# Fitting a helical minibinder to an MxaD family protein

A surface rich in methionine poses an awkward problem in recognition. Its nonpolar side chains reward burial, but they are flexible and offer little of the directional chemistry that fixes a partner in one orientation. The site considered here, on an MxaD family protein from a Cellvibrionales bacterium, combines such side chains with exposed loop backbone, serines and an aspartate. The binder is a helical protein of 63 residues.

Target sequence, possibly a single domain of the protein: MVELTVIRNISASIDTVWAVLDDYGNLSWIPGADNVEVIGEGVGMTRRLHMPGLDSPIDETLTAKDIAAKTFSYTIPKNAVIPFDDYNATVSVTGDGGSATVNWYCSFDQGDVPEADAKSMIEGSYTMMLDALADKLEA

Starting binder: SKKSHGAAEQAFMVFKAYDRIKDKKKLTKEDEDELREILKGKGFDEEEAEEAIEFLKEILENR

Modelled complex:
């Protein structure tokens, strides 16, 4: 089992950062994640990501959301790109009036993938995505 | 960013390419040349391909 957290400070208000992340079905803040099909609404809704060169989409299902606490959780079923069981992630936004901190936690069973490799793959991906979010909002 | 491929596309390609290198201890020059050609064939420019290759090298190094 792997657990990890990536933390990123962003020079934008909590409300500005949360407004982007709160819109669960909208991944336009991640460059390259533009082809998303939204299935359902509220807790239980799925953002279905289609990527060039991928035969099957990646489904990410919202499992919990607390708007007052500015946090949400989601799952991704095991798939050909992310071959992990029990993938669960939680995103939260904290901070003060001038800046925000995004906390992106996940846990998963890495199966046959070496623990260090699986950790490096997810940490690197989260880091690239949060850098893109900061670039968008600090500009 | 100014890249033709964004963070999500780069992460996807790294994850797919991982299977090609998972049993290696390090990448040889031939490995890097092969990966570079595959990435460029998918439309990545030179800089994007080098960044993806560096990500894969880091995975192996952090073992």
């Amino acid at each position: 089992m792997v657990e990890l957290t990536v933390i990123r400070n962003i020079s934008a208000s909590i409300d500005t950062v949360w407004a982007v992340l709160d819109d669960y079905g909208n991944l336009s803040w991640i460059p390259g994640a533009d082809n998303v099909e939204v299935i359902g609404e509220g807790v239980g809704m799925t953002r279905r990501l289609h990527m060039p060169g991928l035969d099957s989409p990646i489904d990410e299902t919202l499992t919990a959301k607390d708007i007052a606490a500015k946090t949400f959780s989601y799952t991704i079923p095991k798939n050909a790109v992310i071959p992990f069981d029990d993938y669960n992630a939680t995103v939260s936004v904290t901070g003060d009036g001038g800046s925000a901190t995004v906390n992106w936690y996940c846990s998963f069973d890495q199966g046959d993938v070496p623990e260090a490799d699986a950790k490096s793959m997810i940490e690197g991906s989260y880091t690239m995505m949060l850098d893109a979010l900061a670039d968008k909002l600090e500009a | 960013s100014k890249k033709s491929h964004g963070a999500a596309e780069q992460a996807f390609m790294v994850f797919k390419a991982y299977d090609r290198i998972k049993d290696k201890k390090k990448l040889t020059k031939e490995d890097e040349d092969e990966l570079r050609e595959i990435l460029k064939g998918k439309g990545f420019d030179e800089e994007e391909a080098e960044e993806a290759i560096e990500f894969l090298k880091e995975i192996l190094e952090n073992r």

All structures here are computed, and every effect on binding is a prediction drawn from them, not a measurement.

At the outset, the binder's first helix reaches from the target loop around P31 to the target helix bearing D117 and M121. The binder's third helix and final residue lie against that same target helix. Each mutant is made from the best design so far and compared with it.

## 1. Y18G

Y18, on the binder's first helix, packs against target V113, D117 and M121 and hydrogen-bonds to D117. For Y18G, predicted binding to the target is far lower. The mutant cannot be placed reliably on the site. Glycine removes both ring and hydroxyl and tends to loosen a helix, so several causes are plausible.

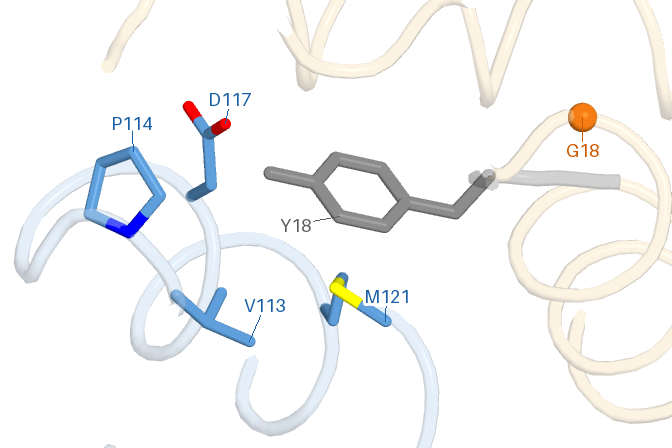
Y18G laid onto the earlier design's pose, with the old side chain in gray, the new residue in orange and target V113, P114, D117 and M121 in blue. These views use one predicted model apiece and draw its polar contacts as dashes; some don't hold up in repeat predictions, and the text doesn't count them.

## 2. Y18P

Proline now replaces the same tyrosine, the hydrogen-bond partner of target D117. The reading on Y18P is a large loss in predicted affinity. Again no dependable bound arrangement emerges. Proline cannot reproduce the tyrosine's contacts and, lacking a backbone NH, may also distort the helix.

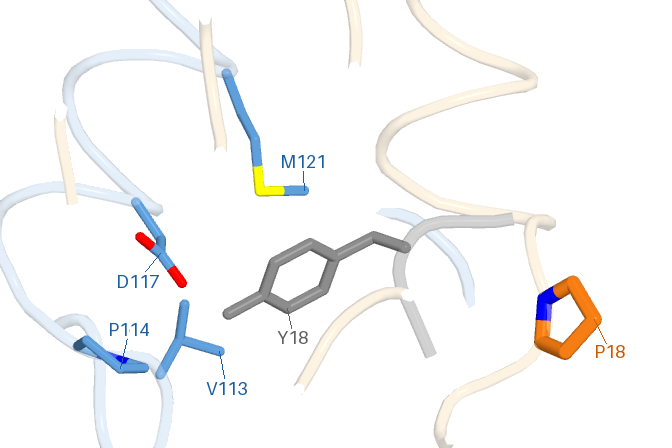
Y18P laid onto the earlier design's pose, beside target V113, P114, D117 and M121.

## 3. F15A

Binder F15, about a helical turn from Y18, sits among target V81, I82, M121 and I122. The computed change in binding for F15A is a large decrease. Alanine only grazes V81. Binder A8 and V14 gain contacts with target M51 and M121, respectively, but A8 loses its backbone hydrogen bond to target P31 and its packing against A33. A methyl group is probably too small to fill this nonpolar hollow.

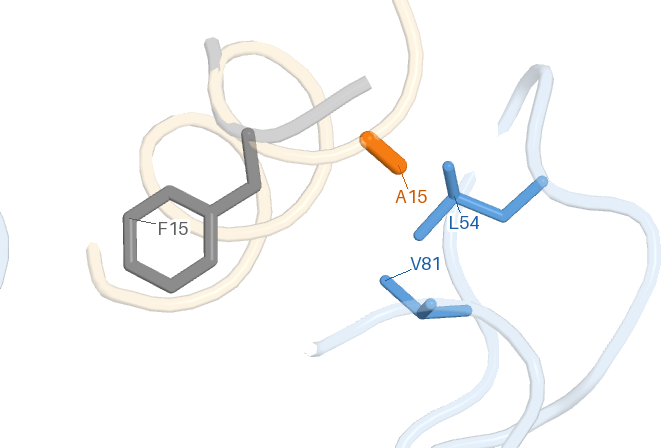
F15A near target L54 and V81, with the old binder laid onto the new pose.

## 4. F15Y

This mutation adds a hydroxyl to the ring lodged among target V81, I82, M121 and I122. If the binder undergoes F15Y, its complex with the target is expected to form less readily. Tyrosine keeps I82 and M121 but loses V81 and I122. The hollow seems poorly suited to a longer side chain whose polar tip must shed water to enter.

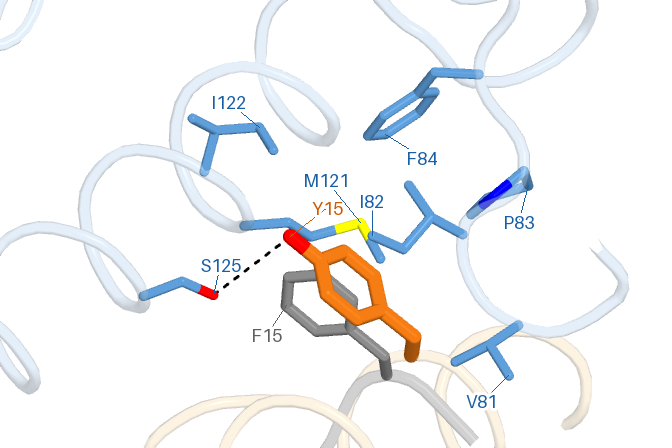
F15Y among target V81, I82, P83, F84, M121, I122 and S125.

## 5. Y18M

Methionine takes the place of the tyrosine lying against target V113, D117 and M121. The model says Y18M greatly weakens the interface, and it finds no trustworthy placement for the binder. Because methionine is both nonpolar and comfortable in a helix, this suggests that position 18 needs something more specific: the flat ring, the hydrogen bond to D117, or both.

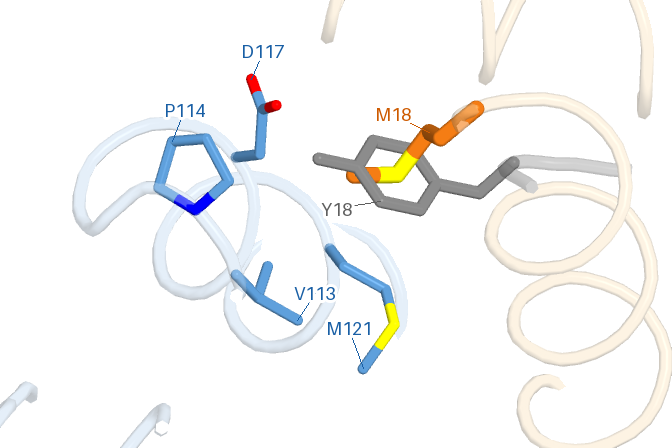
Y18M beside target V113, P114, D117 and M121.

## 6. A8W/Y18W

Binder A8 rests on target G32 and A33 and shares a backbone hydrogen bond with P31, while binder Y18 engages target V113, D117 and M121. With A8W/Y18W, predicted binding goes down sharply.

The binder shifts. W8 meets target I30, A33, L49, M51 and M129, and W18 adds target P114 to the old packing. The hydrogen bonds to P31 and D117 disappear, however, and binder F15 parts from target V81 and I122. The added bulk probably unseats the helix, though neither tryptophan can be blamed alone.

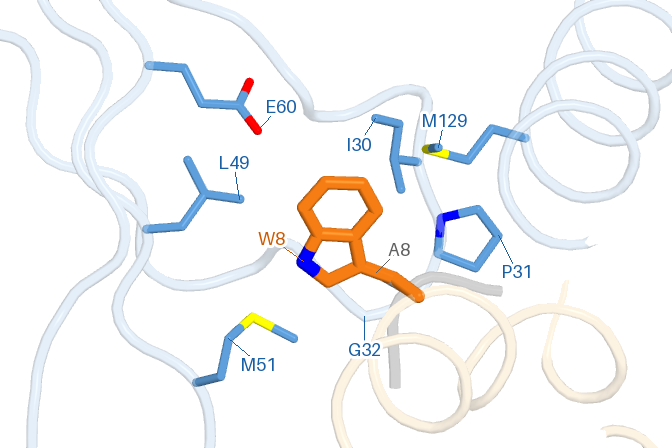
A8W among target I30, P31, G32, L49, M51, E60 and M129.

## 7. R63E

The binder's last residue, R63, lies against target D117 and forms a salt bridge with it. For R63E, modelled binding is far lower, and the binder's position becomes uncertain. The likely cause is charge reversal, which sets one carboxylate against another where there was an attractive pair. The starting binder remains the best design so far.

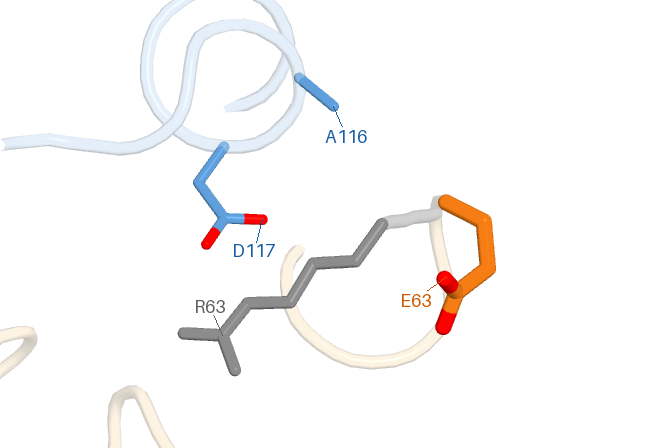
R63E near target A116 and D117.

## 8. E9G

E9, on the binder's first helix, packs against target G32 and M51. The reading on E9G is a gain in predicted affinity, and the mutation is carried forward. Glycine scarcely reaches M51, but binder A8 now packs against that methionine, and binder F15 adds target P83 and F84. Removing a charged side chain from a largely nonpolar patch may let its neighbours settle, outweighing glycine's usual cost to a helix.

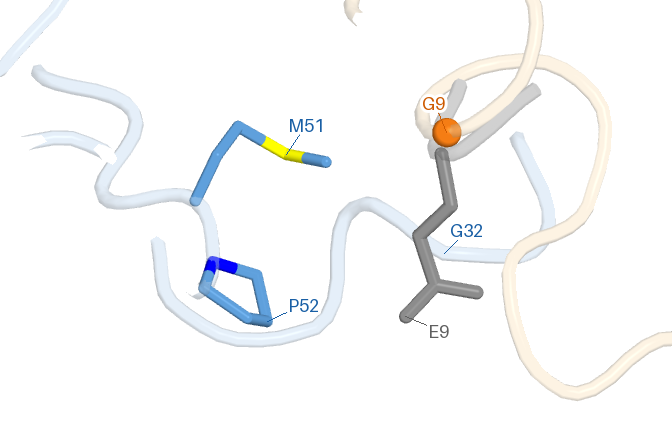
E9G beside target G32, M51 and P52.

## 9. A8L

In the E9G design, binder A8 contacts target G32, A33 and M51 and retains its backbone hydrogen bond to P31. The computed change in binding for A8L is a decrease. Leucine keeps A33 and M51 but loses G32 and the hydrogen bond, while binder F15 gives up target P83 and F84. As with tryptophan, a larger side chain here appears to obstruct the close approach of the backbones.

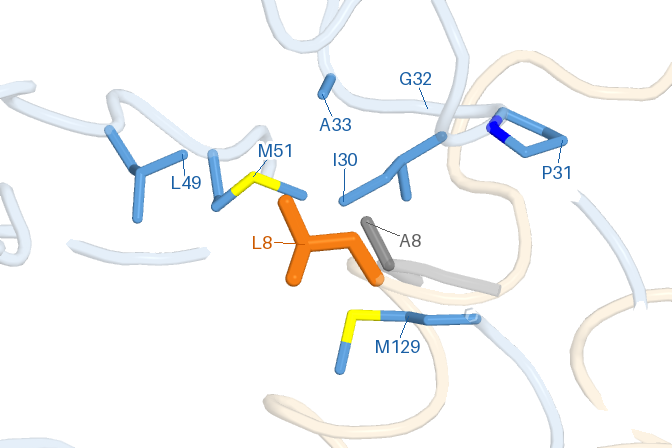
A8L among target I30, P31, G32, A33, L49, M51 and M129.

## 10. F12N

F12, midway along the binder's first helix, lies against target M51 and L54 in the best design so far. If the binder undergoes F12N, the complex is predicted to form less readily. Asparagine only brushes target M51, P52 and V81, although binder K16 gains a hydrogen bond to the backbone of target G53. A short amide is probably poor cover for this nonpolar patch.

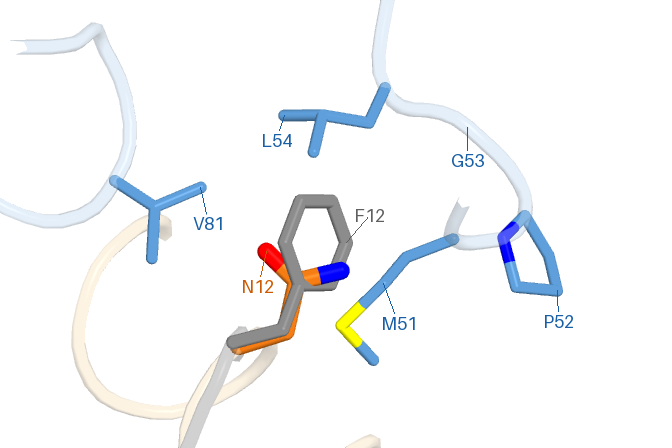
F12N near target M51, P52, G53, L54 and V81.

## 11. A7V/Q10V

Early in the first helix, binder A7 touches target M128 and M129 and makes a backbone hydrogen bond with P31. Binder Q10 also touches M128. The model says A7V/Q10V strengthens the interface, and both mutations join E9G.

V7 preserves the hydrogen bond and packs against P31 and M128, while V10 stays on M128. Binder F55 gains target S125, and binder F15 loses target P83. Compact nonpolar side chains plausibly suit this proline and methionine surface, but the contributions of the two valines cannot be separated.

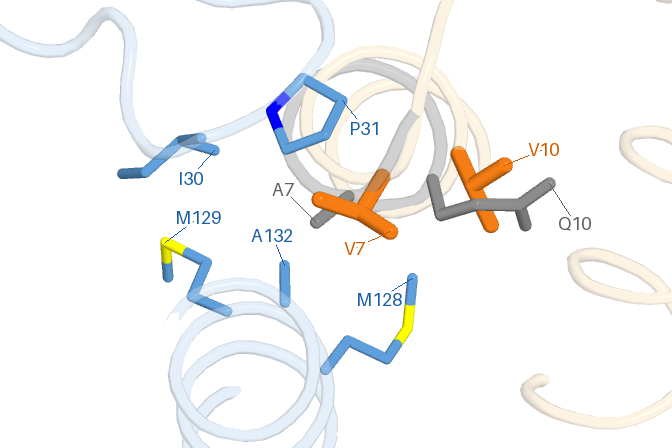
A7V/Q10V beside target I30, P31, M128, M129 and A132.

## 12. A11I

Binder A11, also on the first helix, makes only glancing contact with target S125 and M128. With A11I, predicted binding goes up, and this mutant becomes the best design so far. Isoleucine packs against target S125, M128 and M129, and binder V7 also reaches M129. The larger side chain seems to fill space that alanine leaves empty, in contrast to position 8, where alanine already fits closely.

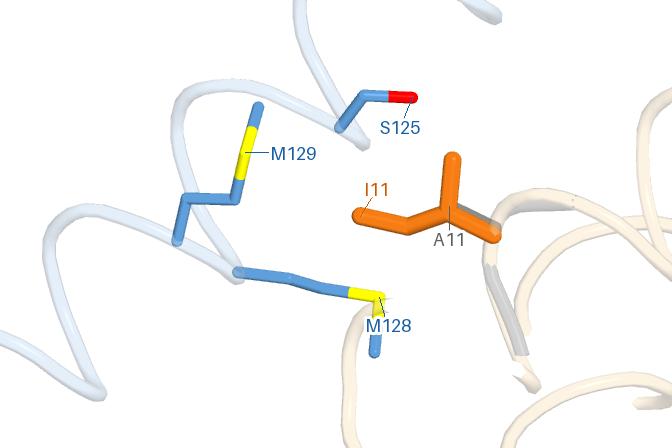
A11I against target S125, M128 and M129.

## 13. H5N

H5, in the loop before the binder's first helix, lightly touches target P31 and G32. For H5N, predicted binding is far lower.

Asparagine packs against G32, but the binder moves. Its V7 leaves target P31 and M128 for E60 and W104, and its S4 forms a backbone hydrogen bond with target D34. The histidine's slight contacts do not explain so large an effect.

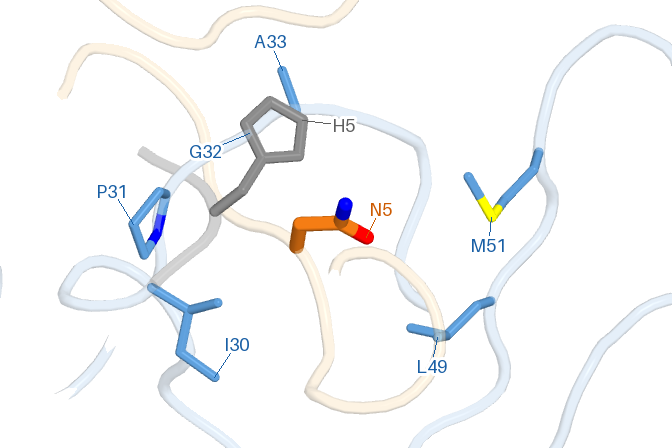
H5N near target I30, P31, G32, A33, L49 and M51, with the old binder laid onto the new pose.

## 14. F15Y

Tyrosine returns to position 15, now in a binder carrying A7V/E9G/Q10V/A11I, where F15 still contacts target V81, I82, M121 and I122. The reading on F15Y this time is a large loss in predicted affinity.

In a shifted pose, Y15 rests against target P83. Binder V7 loses target P31 and M128, which instead meet binder K3 and K2, respectively. The hydroxyl again seems hard to accommodate in the hollow.

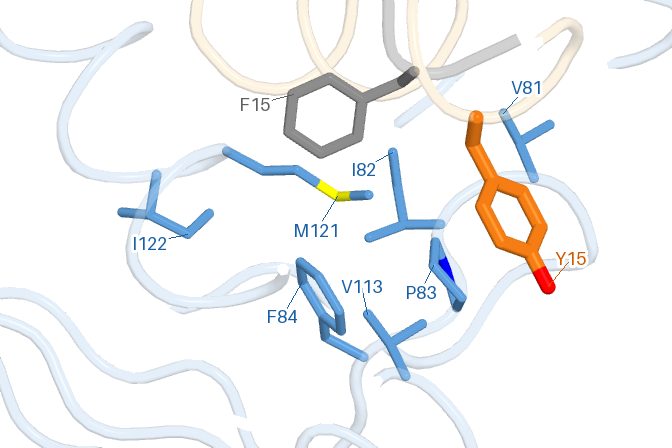
F15Y with target V81, I82, P83, F84, V113, M121 and I122.

## 15. G9A/F15Y

Binder G9 just reaches target M51, and binder F15 occupies the hollow formed by target V81, I82, M121 and I122. The computed change in binding for G9A/F15Y is a decrease.

A9 still only skims M51. Y15 keeps V81, I82 and M121 and hydrogen-bonds to target S125 and the M121 backbone, but loses I122, as tyrosine does in the earlier mutants. The new bonds may not repay the cost of dehydration and altered packing. The loss is milder than with F15Y alone, although the contacts of A9 do not show why.

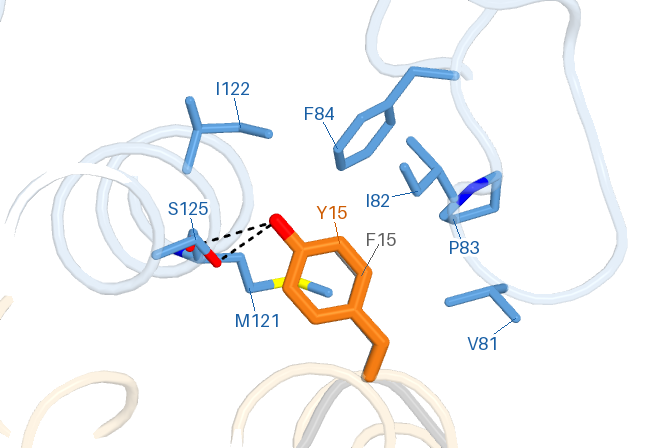
F15Y among target V81, I82, P83, F84, M121, I122 and S125.

## 16. N62R

N62, at the end of the binder's third helix, has marginal contact with target S120. If the binder undergoes N62R, the complex is expected to form about as readily, and the mutation is not retained. Arginine likewise only grazes S120. It forms no salt bridge, which may be why the extra positive charge brings no evident benefit.

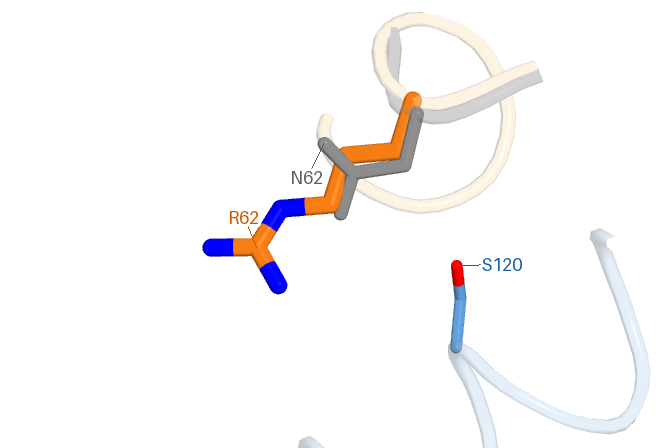
N62R beside target S120.

## 17. F12L

In the best design so far, binder F12 covers target M51, I58 and V81. The model says F12L leaves the interface about as strong, so phenylalanine stays. Leucine packs against target M51, L54 and V81. Together with F12N, this suggests that position 12 needs nonpolar bulk but can do without an aromatic ring.

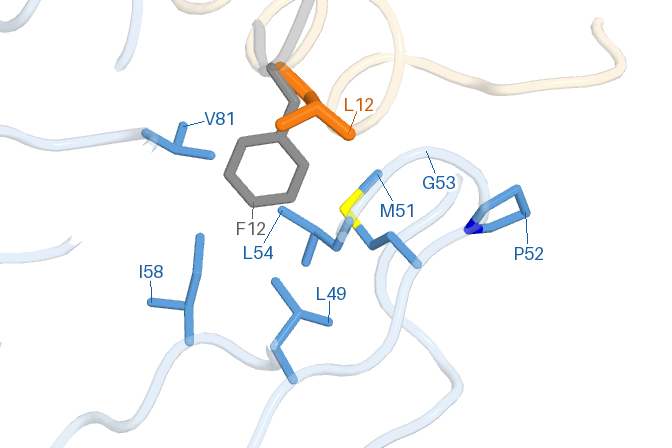
F12L among target L49, M51, P52, G53, L54, I58 and V81.

## 18. I11L/F55Y

Binder I11 contacts target S125, M128 and M129, while F55, on the binder's third helix, lies over target M121, G124, S125 and M128. With I11L/F55Y, predicted binding goes down.

Leucine keeps the isoleucine's partners, but binder V7 loses M129. Y55 packs against M121, G124 and M128 and hydrogen-bonds to the target backbone at M121 and S125. The cost could lie in the altered branching, in burying a hydroxyl, or in both.

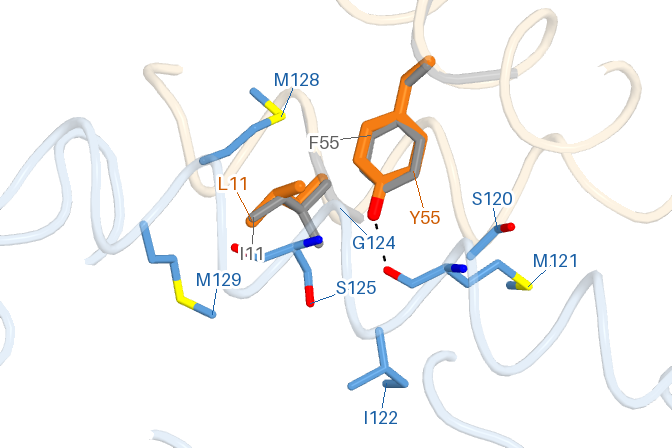
I11L/F55Y beside target S120, M121, I122, G124, S125, M128 and M129.

## 19. F12S/R63G

These mutations replace the ring covering target M51, I58 and V81 and the arginine paired with target D117. For F12S/R63G, predicted binding is far lower, and no credible bound pose is found. Losing nonpolar cover and losing the salt bridge probably both hurt, in keeping with F12N and R63E, but their shares are unknown.

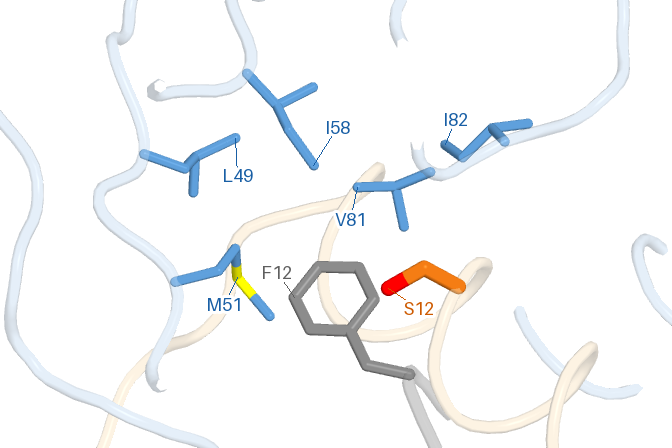
F12S near target L49, M51, I58, V81 and I82.

## The resulting design

The best design overall is mutant 12, which carries A7V/E9G/Q10V/A11I. Its predicted binding is far better than that of the starting binder, and its interface is modelled with confidence.

Final sequence: SKKSHGVAGVIFMVFKAYDRIKDKKKLTKEDEDELREILKGKGFDEEEAEEAIEFLKEILENR

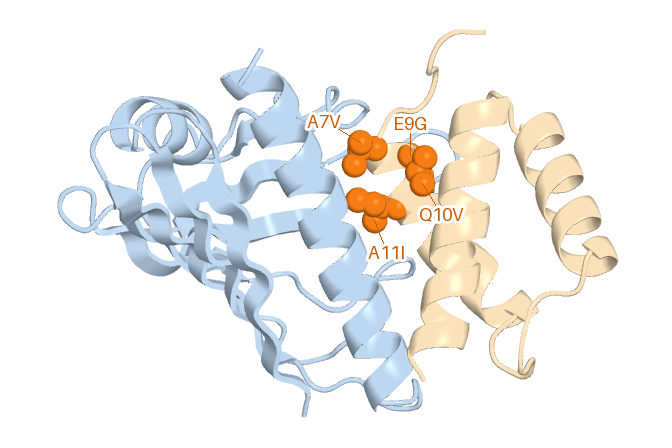
The whole final complex, with the target in pale blue, the binder in pale orange and the side chains that differ from the start as orange spheres.

## What this target wants from a binder

The predictions favor a closely fitted nonpolar face. Binder F15 fills the hollow of target V81, I82, M121 and I122, where both alanine and tyrosine fare worse. Position 12 takes phenylalanine or leucine against target M51 and V81. Binder F55 and I59 cover the target helix around M121, though neither is tested alone. Near target M128 and M129, the favored side chains are branched and nonpolar: isoleucine at 11 and, as a pair, valines at 7 and 10.

Polar contacts appear to orient this face. At one end, the backbone of binder positions 7 and 8 hydrogen-bonds to target P31, with alanine preferred at 8 and glycine preferred to glutamate at 9. At the other, target D117 takes a hydrogen bond from binder Y18 and a salt bridge from binder R63. Binder H5 is also worth keeping, although its role is unexplained.

The predictions disfavor bulk at position 8, a small polar residue at 12, a hydroxyl on the ring at 15, loss of the tyrosine at 18 and a negative charge at 63. They favor adding nonpolar volume where there is room for it, while preserving the polar contacts at both ends of the site.